The target is the type II secretion system major pseudopilin GspG from Roseimicrobium sp. ORNL1: MGGVIFVGGSFFTSSIMGKKKESFGEVAQQVLASDKQVFATALDAYRYTAGSYPTTEQGLEALTEKPTTDPVPSRWYPYLPMLPKDPWNQPYKYRYPAVKSKKEYDVYSVGEDGVDGTADDVGNW

Our starting binder is an antibody Fv: VH: QVQLVQSGAEVKKPGSSVKVSCEASGVNLDSSRFSWVRQAPGQGLEWMGGILVIYDKRNYAQKFQGRVTITADGLTSTVYMELSRLRSEDTAVYFCARGEYRDYYNDYDLAIWGQGTMVTVSA VL: DIQMTQSPSSLSASVGDRVTITCRASQSVSKYLNWYQQKPGKAPSLLIFSASILRSGVPSRFSGSGSGTDFTLTISSLQPEDFATYYCQQDYKYPYTFGQGTKVEIK

Backbone model:
């Protein structure tokens, strides 16, 4: 019988029986999937109201507080109450225009090793 | 109600080691994040390191790398910090602190603190 | 490491005063900035996380603002129980770092 843990706005169950490694892998995938959808929805709303996605410099912060660097959006509202962290308790990374995804932007976790640009980066690609 | 209770004060000689315990109640240890923070007399707060218990991942401040070890024991719901090769400048109050469970709006670090453990290093 | 610099280091104020404390990071920490209150002989207590979100049970006279490198903690009307030392702390990347503290004293 596992406990109940809310992660990234998602609901899931962890095992009490000491299967931490397997449970973590499933938890991490669920959190990454949920957060990716959360960011996609918020970024699309930002683009619709502001006219473009945030710049790399404006970052994901633009989803929680109106940017003060150019281009400053004339229409803005808080799209997220706070920025979630990835399963490894690290901030998500963002760049615009995209380098790796098939979308206009990249949003990603640097993964377990905590190093940007390595094989374990996990994003909207 | 989450509560962190730390082991008692310790007096140590230079060159020795100290292991401070932090017993957590009212929480599932596996879903917890813990940090150790110290405060020398009259000084500010210094983050030493932490553990993400669910996947047994540790991060240490470079200053303490090689001298600090953080462990967790799920059976006793206790997190430990061991600091080796003690020096007089390691005299401080050592705090454990825990993050709270993430739901969409309540995911934050160092939310709940133990009472602190005074460690005095003197010849 | 990301250095966190608070200003002022100390201040004297009266009950009812508006108090503002600033925190500057040496590089962007996004919204990953927390504020703590510490009274003598006690552990720190989390007031604000994610730059601007009050922890449950924290009085509404406390507020936080900022993103990136510049952050502010405001106490709109200082109360007797608010005389303490206040710390900012970034949890953007390891190692986490604290500001040096701001001591708020009775005038």
């Amino acid at each position: 019988m596992g406990g109940v843990i809310f992660v990234g706005g998602s609901f899931f169950t962890s095992s009490i029986m000491g299967k931490k490694k397997e449970s973590f892998g499933e938890v991490a995938q669920q959190v990454l999937a949920s957060d990716k959808q959360v960011f996609a929805t918020a970024l699309d709303a930002y683009r619709y109201t502001a006219g473009s996605y945030p710049t790399t410099e404006q970052g994901l912060e633009a989803l929680t507080e109106k940017p003060t660097t150019d281009p400053v959006p004339s229409r803005w509202y808080p799209y997220l109450p706070m920025l979630p962290k990835d399963p490894w308790n690290q901030p998500y990374k963002y760049r615009y225009p995209a380098v790796k995804s098939k979308k206009e932007y990249d949003v990603y976790s640097v993964g377990e090793d905590g190093v940007d640009g390595t094989a374990d980066d996990v994003g909207n690609w | 109600q989450v509560q962190l209770v730390q082991s008692g004060a310790e007096v140590k000689k230079p060159g020795s080691s100290v292991k401070v315990s932090c017993e957590a109640s009212g929480v599932n240890l596996d879903s917890s994040r813990f940090s150790w923070v110290r405060q020398a007399p009259g000084q500010g707060l210094e983050w030493m390191g932490g553990i993400l218990v669910i996947y047994d991942k540790r991060n240490y401040a470079q200053k303490f790398q090689g001298r600090v070890t953080i462990t967790a024991d799920g059976l006793t719901s206790t997190v430990y910090m061991e600091l080796s090769r003690l020096r007089s400048e390691d005299t401080a109050v050592y705090f454990c602190a825990r993050g709270e469970y993430r739901d969409y709006y309540n995911d934050y670090d160092l939310a709940i603190w133990g009472q602190g453990t005074m460690v005095t290093v003197s010849a | 490491d990301i250095q966190m610099t608070q200003s002022p280091s100390s201040l004297s104020a009266s009950v009812g005063d508006r108090v503002t404390i600033t925190c500057r990071a040496s590089q962007s920490v996004s919204k990953y900035l927390n504020w703590y209150q510490q009274k003598p002989g006690k552990a720190p207590s989390l007031l604000i996380f994610s730059a601007s979100i009050l922890r449950s049970g924290v009085p509404s006279r406390f507020s936080g603002s900022g993103s990136g490198t510049d952050f502010t903690l405001t106490i709109s009307s200082l109360q007797p129980e608010d005389f303490a030392t206040y710390y900012c702390q970034q949890d953007y990347k390891y190692p986490y770092t604290f500001g040096q503290g701001t001591k708020v004293e009775i005038k």

The site combines helical target residues, including F24, A28, V31 and D35, with loops, notably P81 through P91. Numbering is sequential along each chain. Every structure and binding effect I describe is a computational prediction, not a measurement.

The starting design cannot be placed reliably on the target, so light-chain Y32->T, in CDR-L1, edits a residue with no known partners. Predicted engagement falls. This variant cannot be placed either, leaving no contacts to explain why.

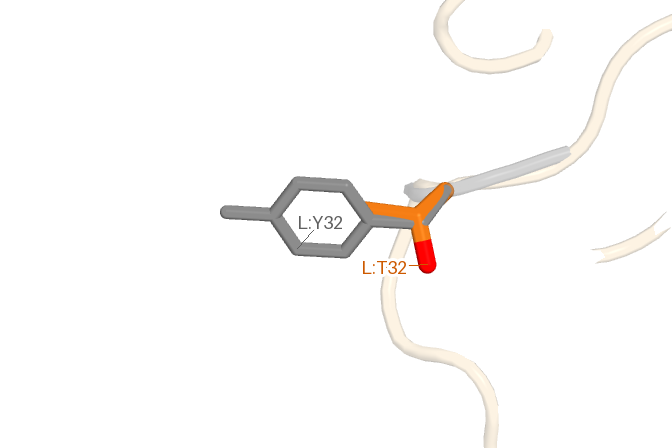
Light-chain Y32->T, with the old binder overlaid on the new pose and no target residue close enough to draw; close-ups show old side chains gray, new ones orange and target residues blue. In every panel, a dashed line is a polar contact in that particular model; only those that persist from model to model count as bonds in the text.

Heavy-chain Y55->F, in CDR-H2, also edits a residue without known partners. Modeling suggests that the binder gains affinity, and this becomes the parent sequence. A credible pose emerges, with heavy-chain F55 against target F24, A28, P87 and W88. That patch is nonpolar, so shedding the hydroxyl probably spares the cost of burying it.

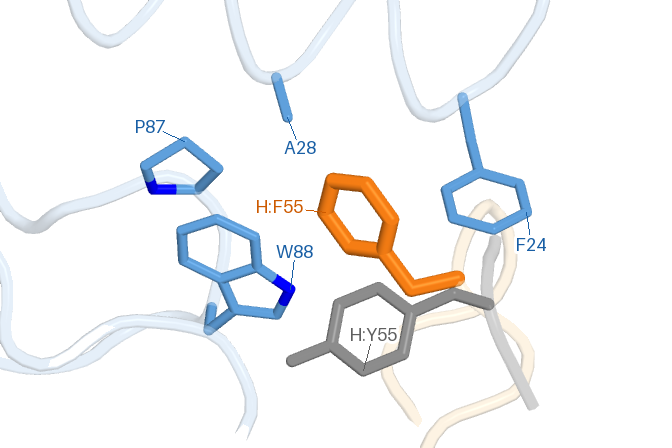
Heavy-chain Y55->F with target F24, A28, P87 and W88.

Next come heavy-chain I54->F and F55->L together. The isoleucine contacts target F24 and V27, and the phenylalanine the patch we just met. Predicted affinity is about level, and the parent sequence stays. The pose shifts, and both new residues touch only target F24, but heavy-chain Y101 picks up target F24 and P87, perhaps compensating.

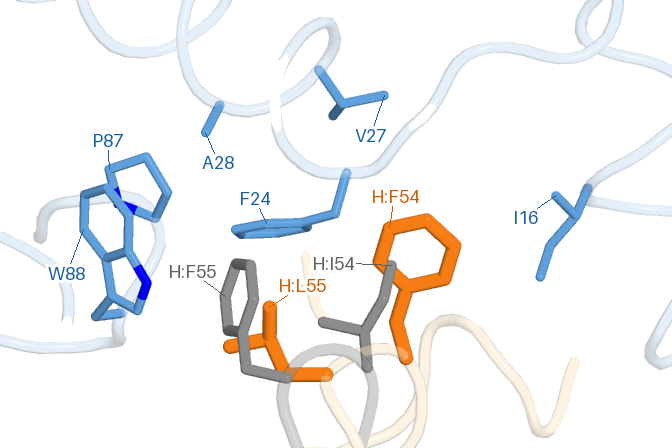
Heavy-chain I54->F and F55->L with target I16, F24, V27, A28, P87 and W88.

Now we pair heavy-chain R33->Q, in CDR-H1, with Y108->T, in CDR-H3. The arginine rests against target N89 and hydrogen-bonds to it, while the tyrosine has no lasting partner. Computed engagement improves, and both edits enter the parent sequence. Glutamine keeps the hydrogen bond, and threonine makes no consistent contact. In a shifted pose, heavy-chain Y101 gains target P87 and heavy-chain R102 gains target V31, while heavy-chain D109 loses target N89 and light-chain S30 loses target E61. Smaller side chains may let CDR-H3 settle better, but neither edit can take sole credit.

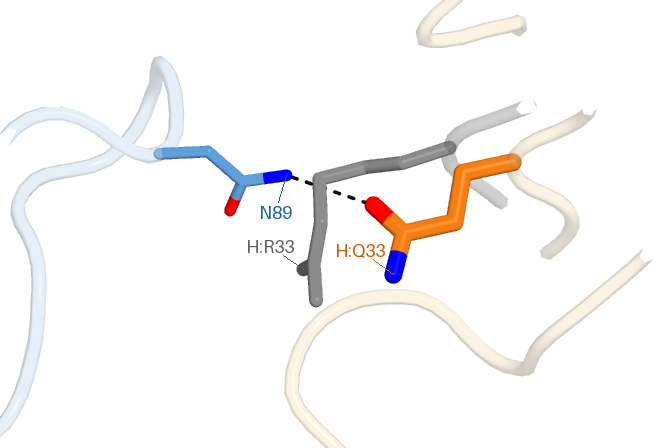
Heavy-chain R33->Q with target N89.

The next variant combines heavy-chain R102->S with light-chain S30->A. The arginine lies against target V31, forms a salt bridge with D35 and hydrogen-bonds to the K85 backbone; the serine only grazes target T64 and L83. Modeling suggests a large loss of affinity. No reliable pose remains. Losing arginine's charge and reach is the likelier cause, though the edits are not separated.

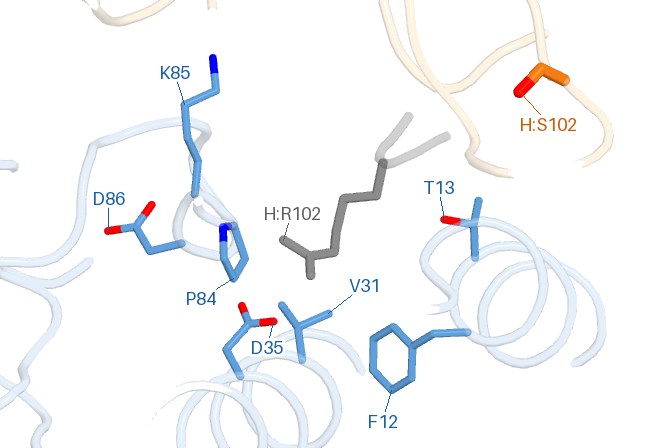
Heavy-chain R102->S overlaid on the parent sequence's pose, with target residues including V31, D35 and K85.

Next door, heavy-chain Y101->V replaces a tyrosine that leans on target P87 and hydrogen-bonds to its backbone. Predicted affinity drops steeply. The pose becomes uncertain, plausibly because valine offers neither a ring for the proline nor a hydroxyl.

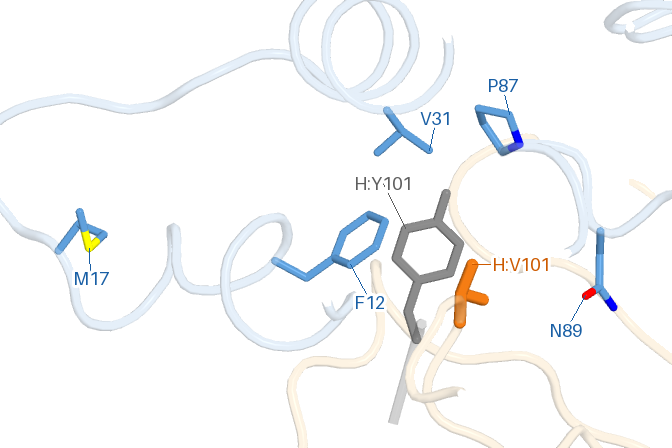
Heavy-chain Y101->V with target F12, M17, V31, P87 and N89.

Consider heavy-chain D30->H with F55->Y. The aspartate has no persistent contact here, and the phenylalanine occupies the nonpolar patch. Predicted engagement is greatly reduced. The histidine brushes target K20, and the tyrosine touches target F24, V27 and P87 but not A28 or W88. Heavy-chain I54 loses target F24, although new hydrogen bonds to target N89 appear. This fits our earlier reading of the hydroxyl, though the histidine may contribute.

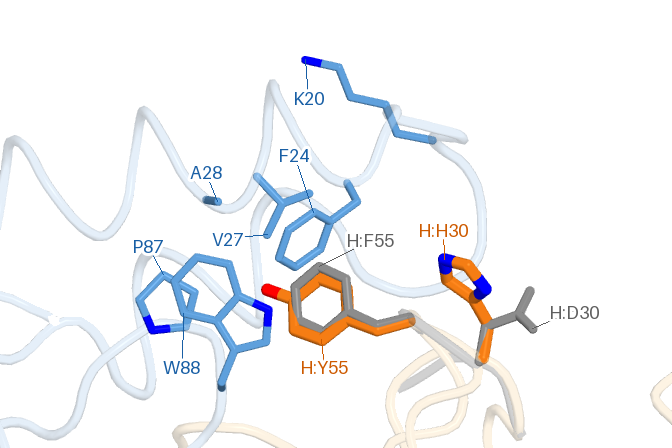
Heavy-chain D30->H and F55->Y with target K20, F24, V27, A28, P87 and W88.

Heavy-chain D103->E lengthens a CDR-H3 residue that only skims target S10. In the model, the binder loses affinity. Glutamate presses against target S10 and the pose shifts, bringing light-chain S30 to target E61 but taking heavy-chain I54 off target F24 and heavy-chain F55 off target A28. The extra length may lever the binder away from the nonpolar patch.

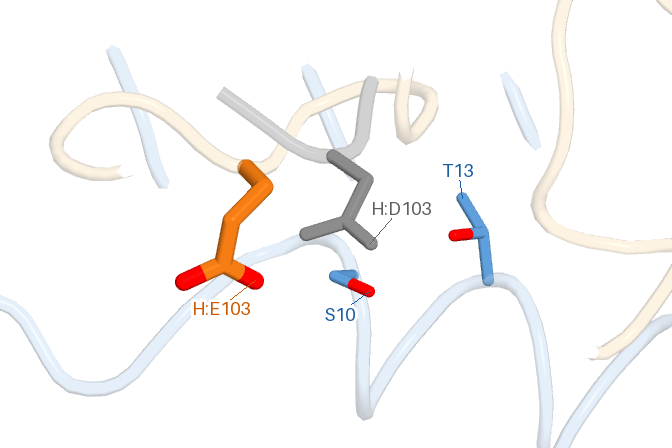
Heavy-chain D103->E with target S10 and T13.

In CDR-L3, light-chain K93->M replaces a lysine lying against target P91. Predicted affinity increases, and we carry this edit into the parent sequence. Methionine keeps that contact, and the light-chain Y92 backbone gains a hydrogen bond to target K85. An uncharged side chain probably suits the proline better, and may ease the approach to the target's lysine.

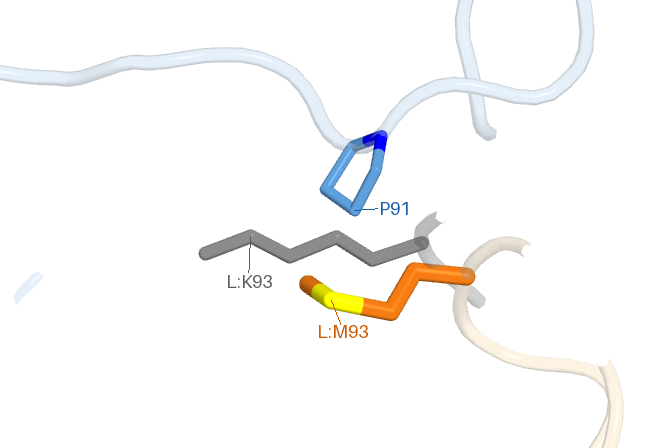
Light-chain K93->M with target P91.

Light-chain K31->R changes a CDR-L1 residue in contact with target M82. Computed engagement falls sharply. No dependable pose survives. The charge is unchanged, so perhaps the broader guanidinium group fits poorly here.

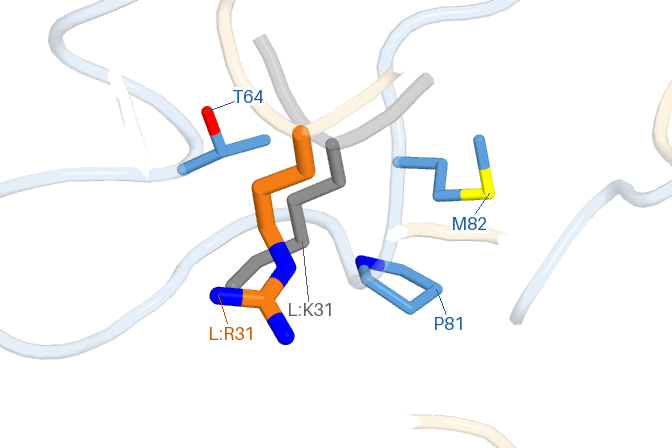
Light-chain K31->R overlaid on the parent sequence's pose, with target T64, P81 and M82.

Now light-chain K31->R comes with heavy-chain D107->N, at a CDR-H3 aspartate with no regular target partner. Modeling suggests much weaker binding. Again the binder cannot be placed, but the arginine does that alone, so we learn little about the asparagine.

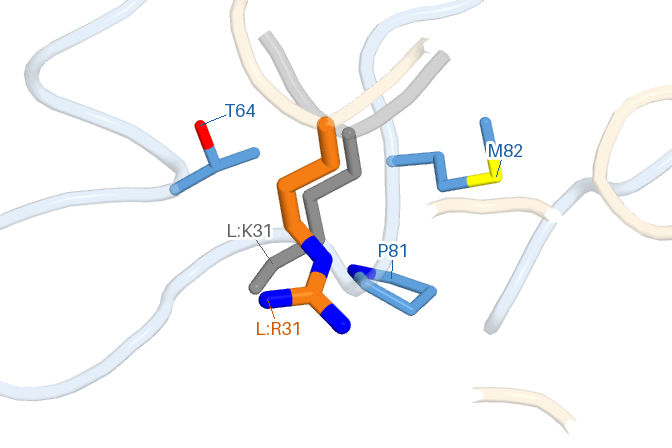
Light-chain K31->R in the paired variant, overlaid on the parent sequence's pose, with target T64, P81 and M82.

Heavy-chain D109->A removes another CDR-H3 carboxylate that has no stable target contact in the parent sequence. Predicted affinity decreases. Alanine finds no lasting partner either, and the pose moves. Light-chain Y96 gains a hydrogen bond to target K85, but heavy-chain Q33 loses its bond to target N89, and heavy-chain Y104 loses target P84 and the K85 backbone. The aspartate may help hold its loop in shape.

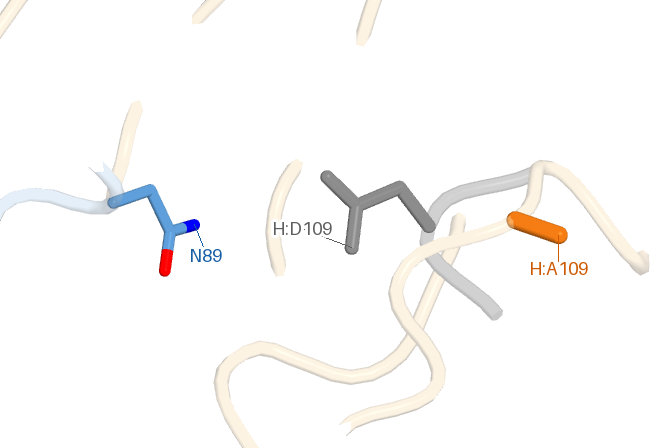
Heavy-chain D109->A with target N89.

Here is heavy-chain D107->N by itself, again replacing an aspartate without a regular target partner. Predicted engagement is far poorer. The pose is lost, which direct contacts cannot explain; the charge might support the loop's conformation.

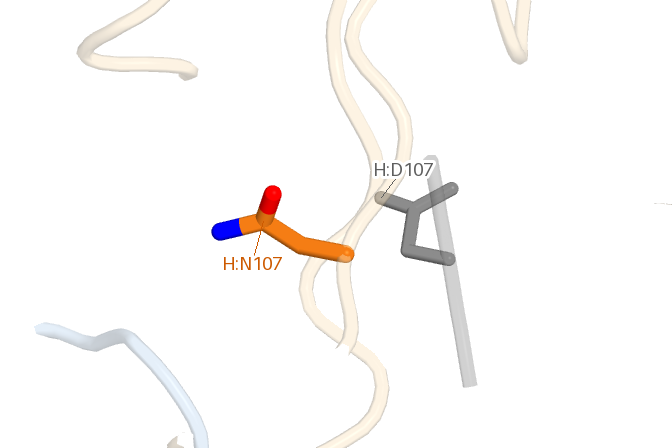
Heavy-chain D107->N overlaid on the parent sequence's pose, with no target residue close enough to draw.

Back in CDR-H2, heavy-chain L52->I alters a leucine nestled against target W88 and N89. Modeling suggests that the binder loses much of its affinity. Isoleucine meets target F24 instead, and in the shifted pose heavy-chain F55 loses target A28, heavy-chain K57 loses target E112, and light-chain S28 loses target E61. Branching nearer the backbone apparently spoils the fit.

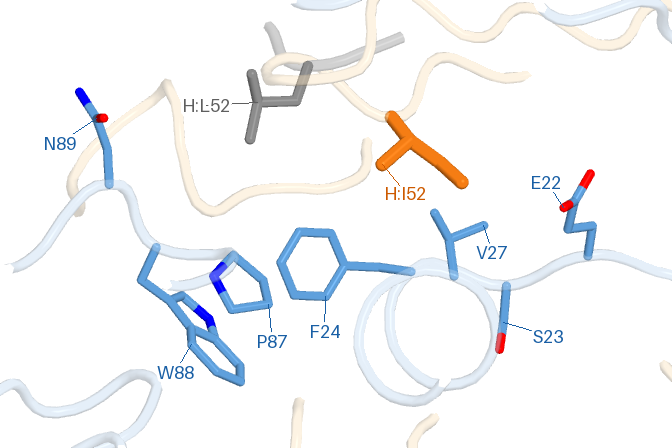
Heavy-chain L52->I with target residues including F24, W88 and N89.

Light-chain Y96->S shrinks a CDR-L3 tyrosine that has only glancing contact with target K85 and N89. Predicted affinity declines severely. No trustworthy pose remains. Such light contacts hardly explain this, so the ring may be supporting neighboring binder loops.

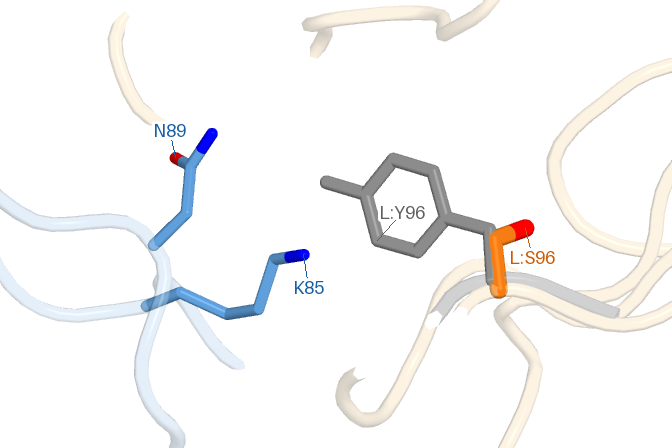
Light-chain Y96->S overlaid on the parent sequence's pose, with target K85 and N89.

The best design overall carries heavy-chain R33->Q, Y55->F and Y108->T, plus light-chain K93->M. It is predicted to bind far better than the start, with moderate confidence in its interface. Its sequence is: VH: QVQLVQSGAEVKKPGSSVKVSCEASGVNLDSSQFSWVRQAPGQGLEWMGGILVIFDKRNYAQKFQGRVTITADGLTSTVYMELSRLRSEDTAVYFCARGEYRDYYNDTDLAIWGQGTMVTVSA VL: DIQMTQSPSSLSASVGDRVTITCRASQSVSKYLNWYQQKPGKAPSLLIFSASILRSGVPSRFSGSGSGTDFTLTISSLQPEDFATYYCQQDYMYPYTFGQGTKVEIK

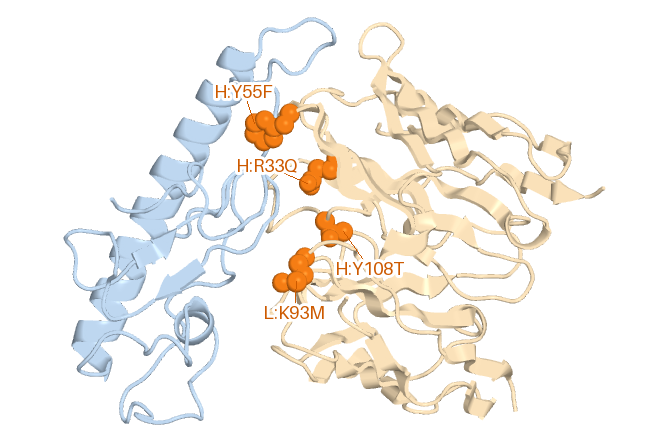
The final complex, with the target pale blue, the binder pale orange and side chains that differ from the start as orange spheres.

So what does this target want? The predictions favor a hydroxyl-free, nonpolar side chain at heavy-chain 55, with phenylalanine covering target F24, V27, A28, P87 and W88, and leucine at heavy-chain 52 beside it. They favor heavy-chain Y101 on target P87, and the long, positive heavy-chain R102 reaching target D35.

Along the target loop, the modeled interface uses light-chain K31 and Y32 against M82, heavy-chain Y104 and light-chain Y92 hydrogen-bonding to K85, heavy-chain Q33 and light-chain Y94 hydrogen-bonding to N89, and uncharged light-chain M93 against P91.

The predictions disfavor even conservative swaps at heavy-chain 52 and 103 and light-chain 31. They also argue against neutralizing heavy-chain D107 or D109, or shrinking light-chain Y96, although these residues make little or no contact with the target.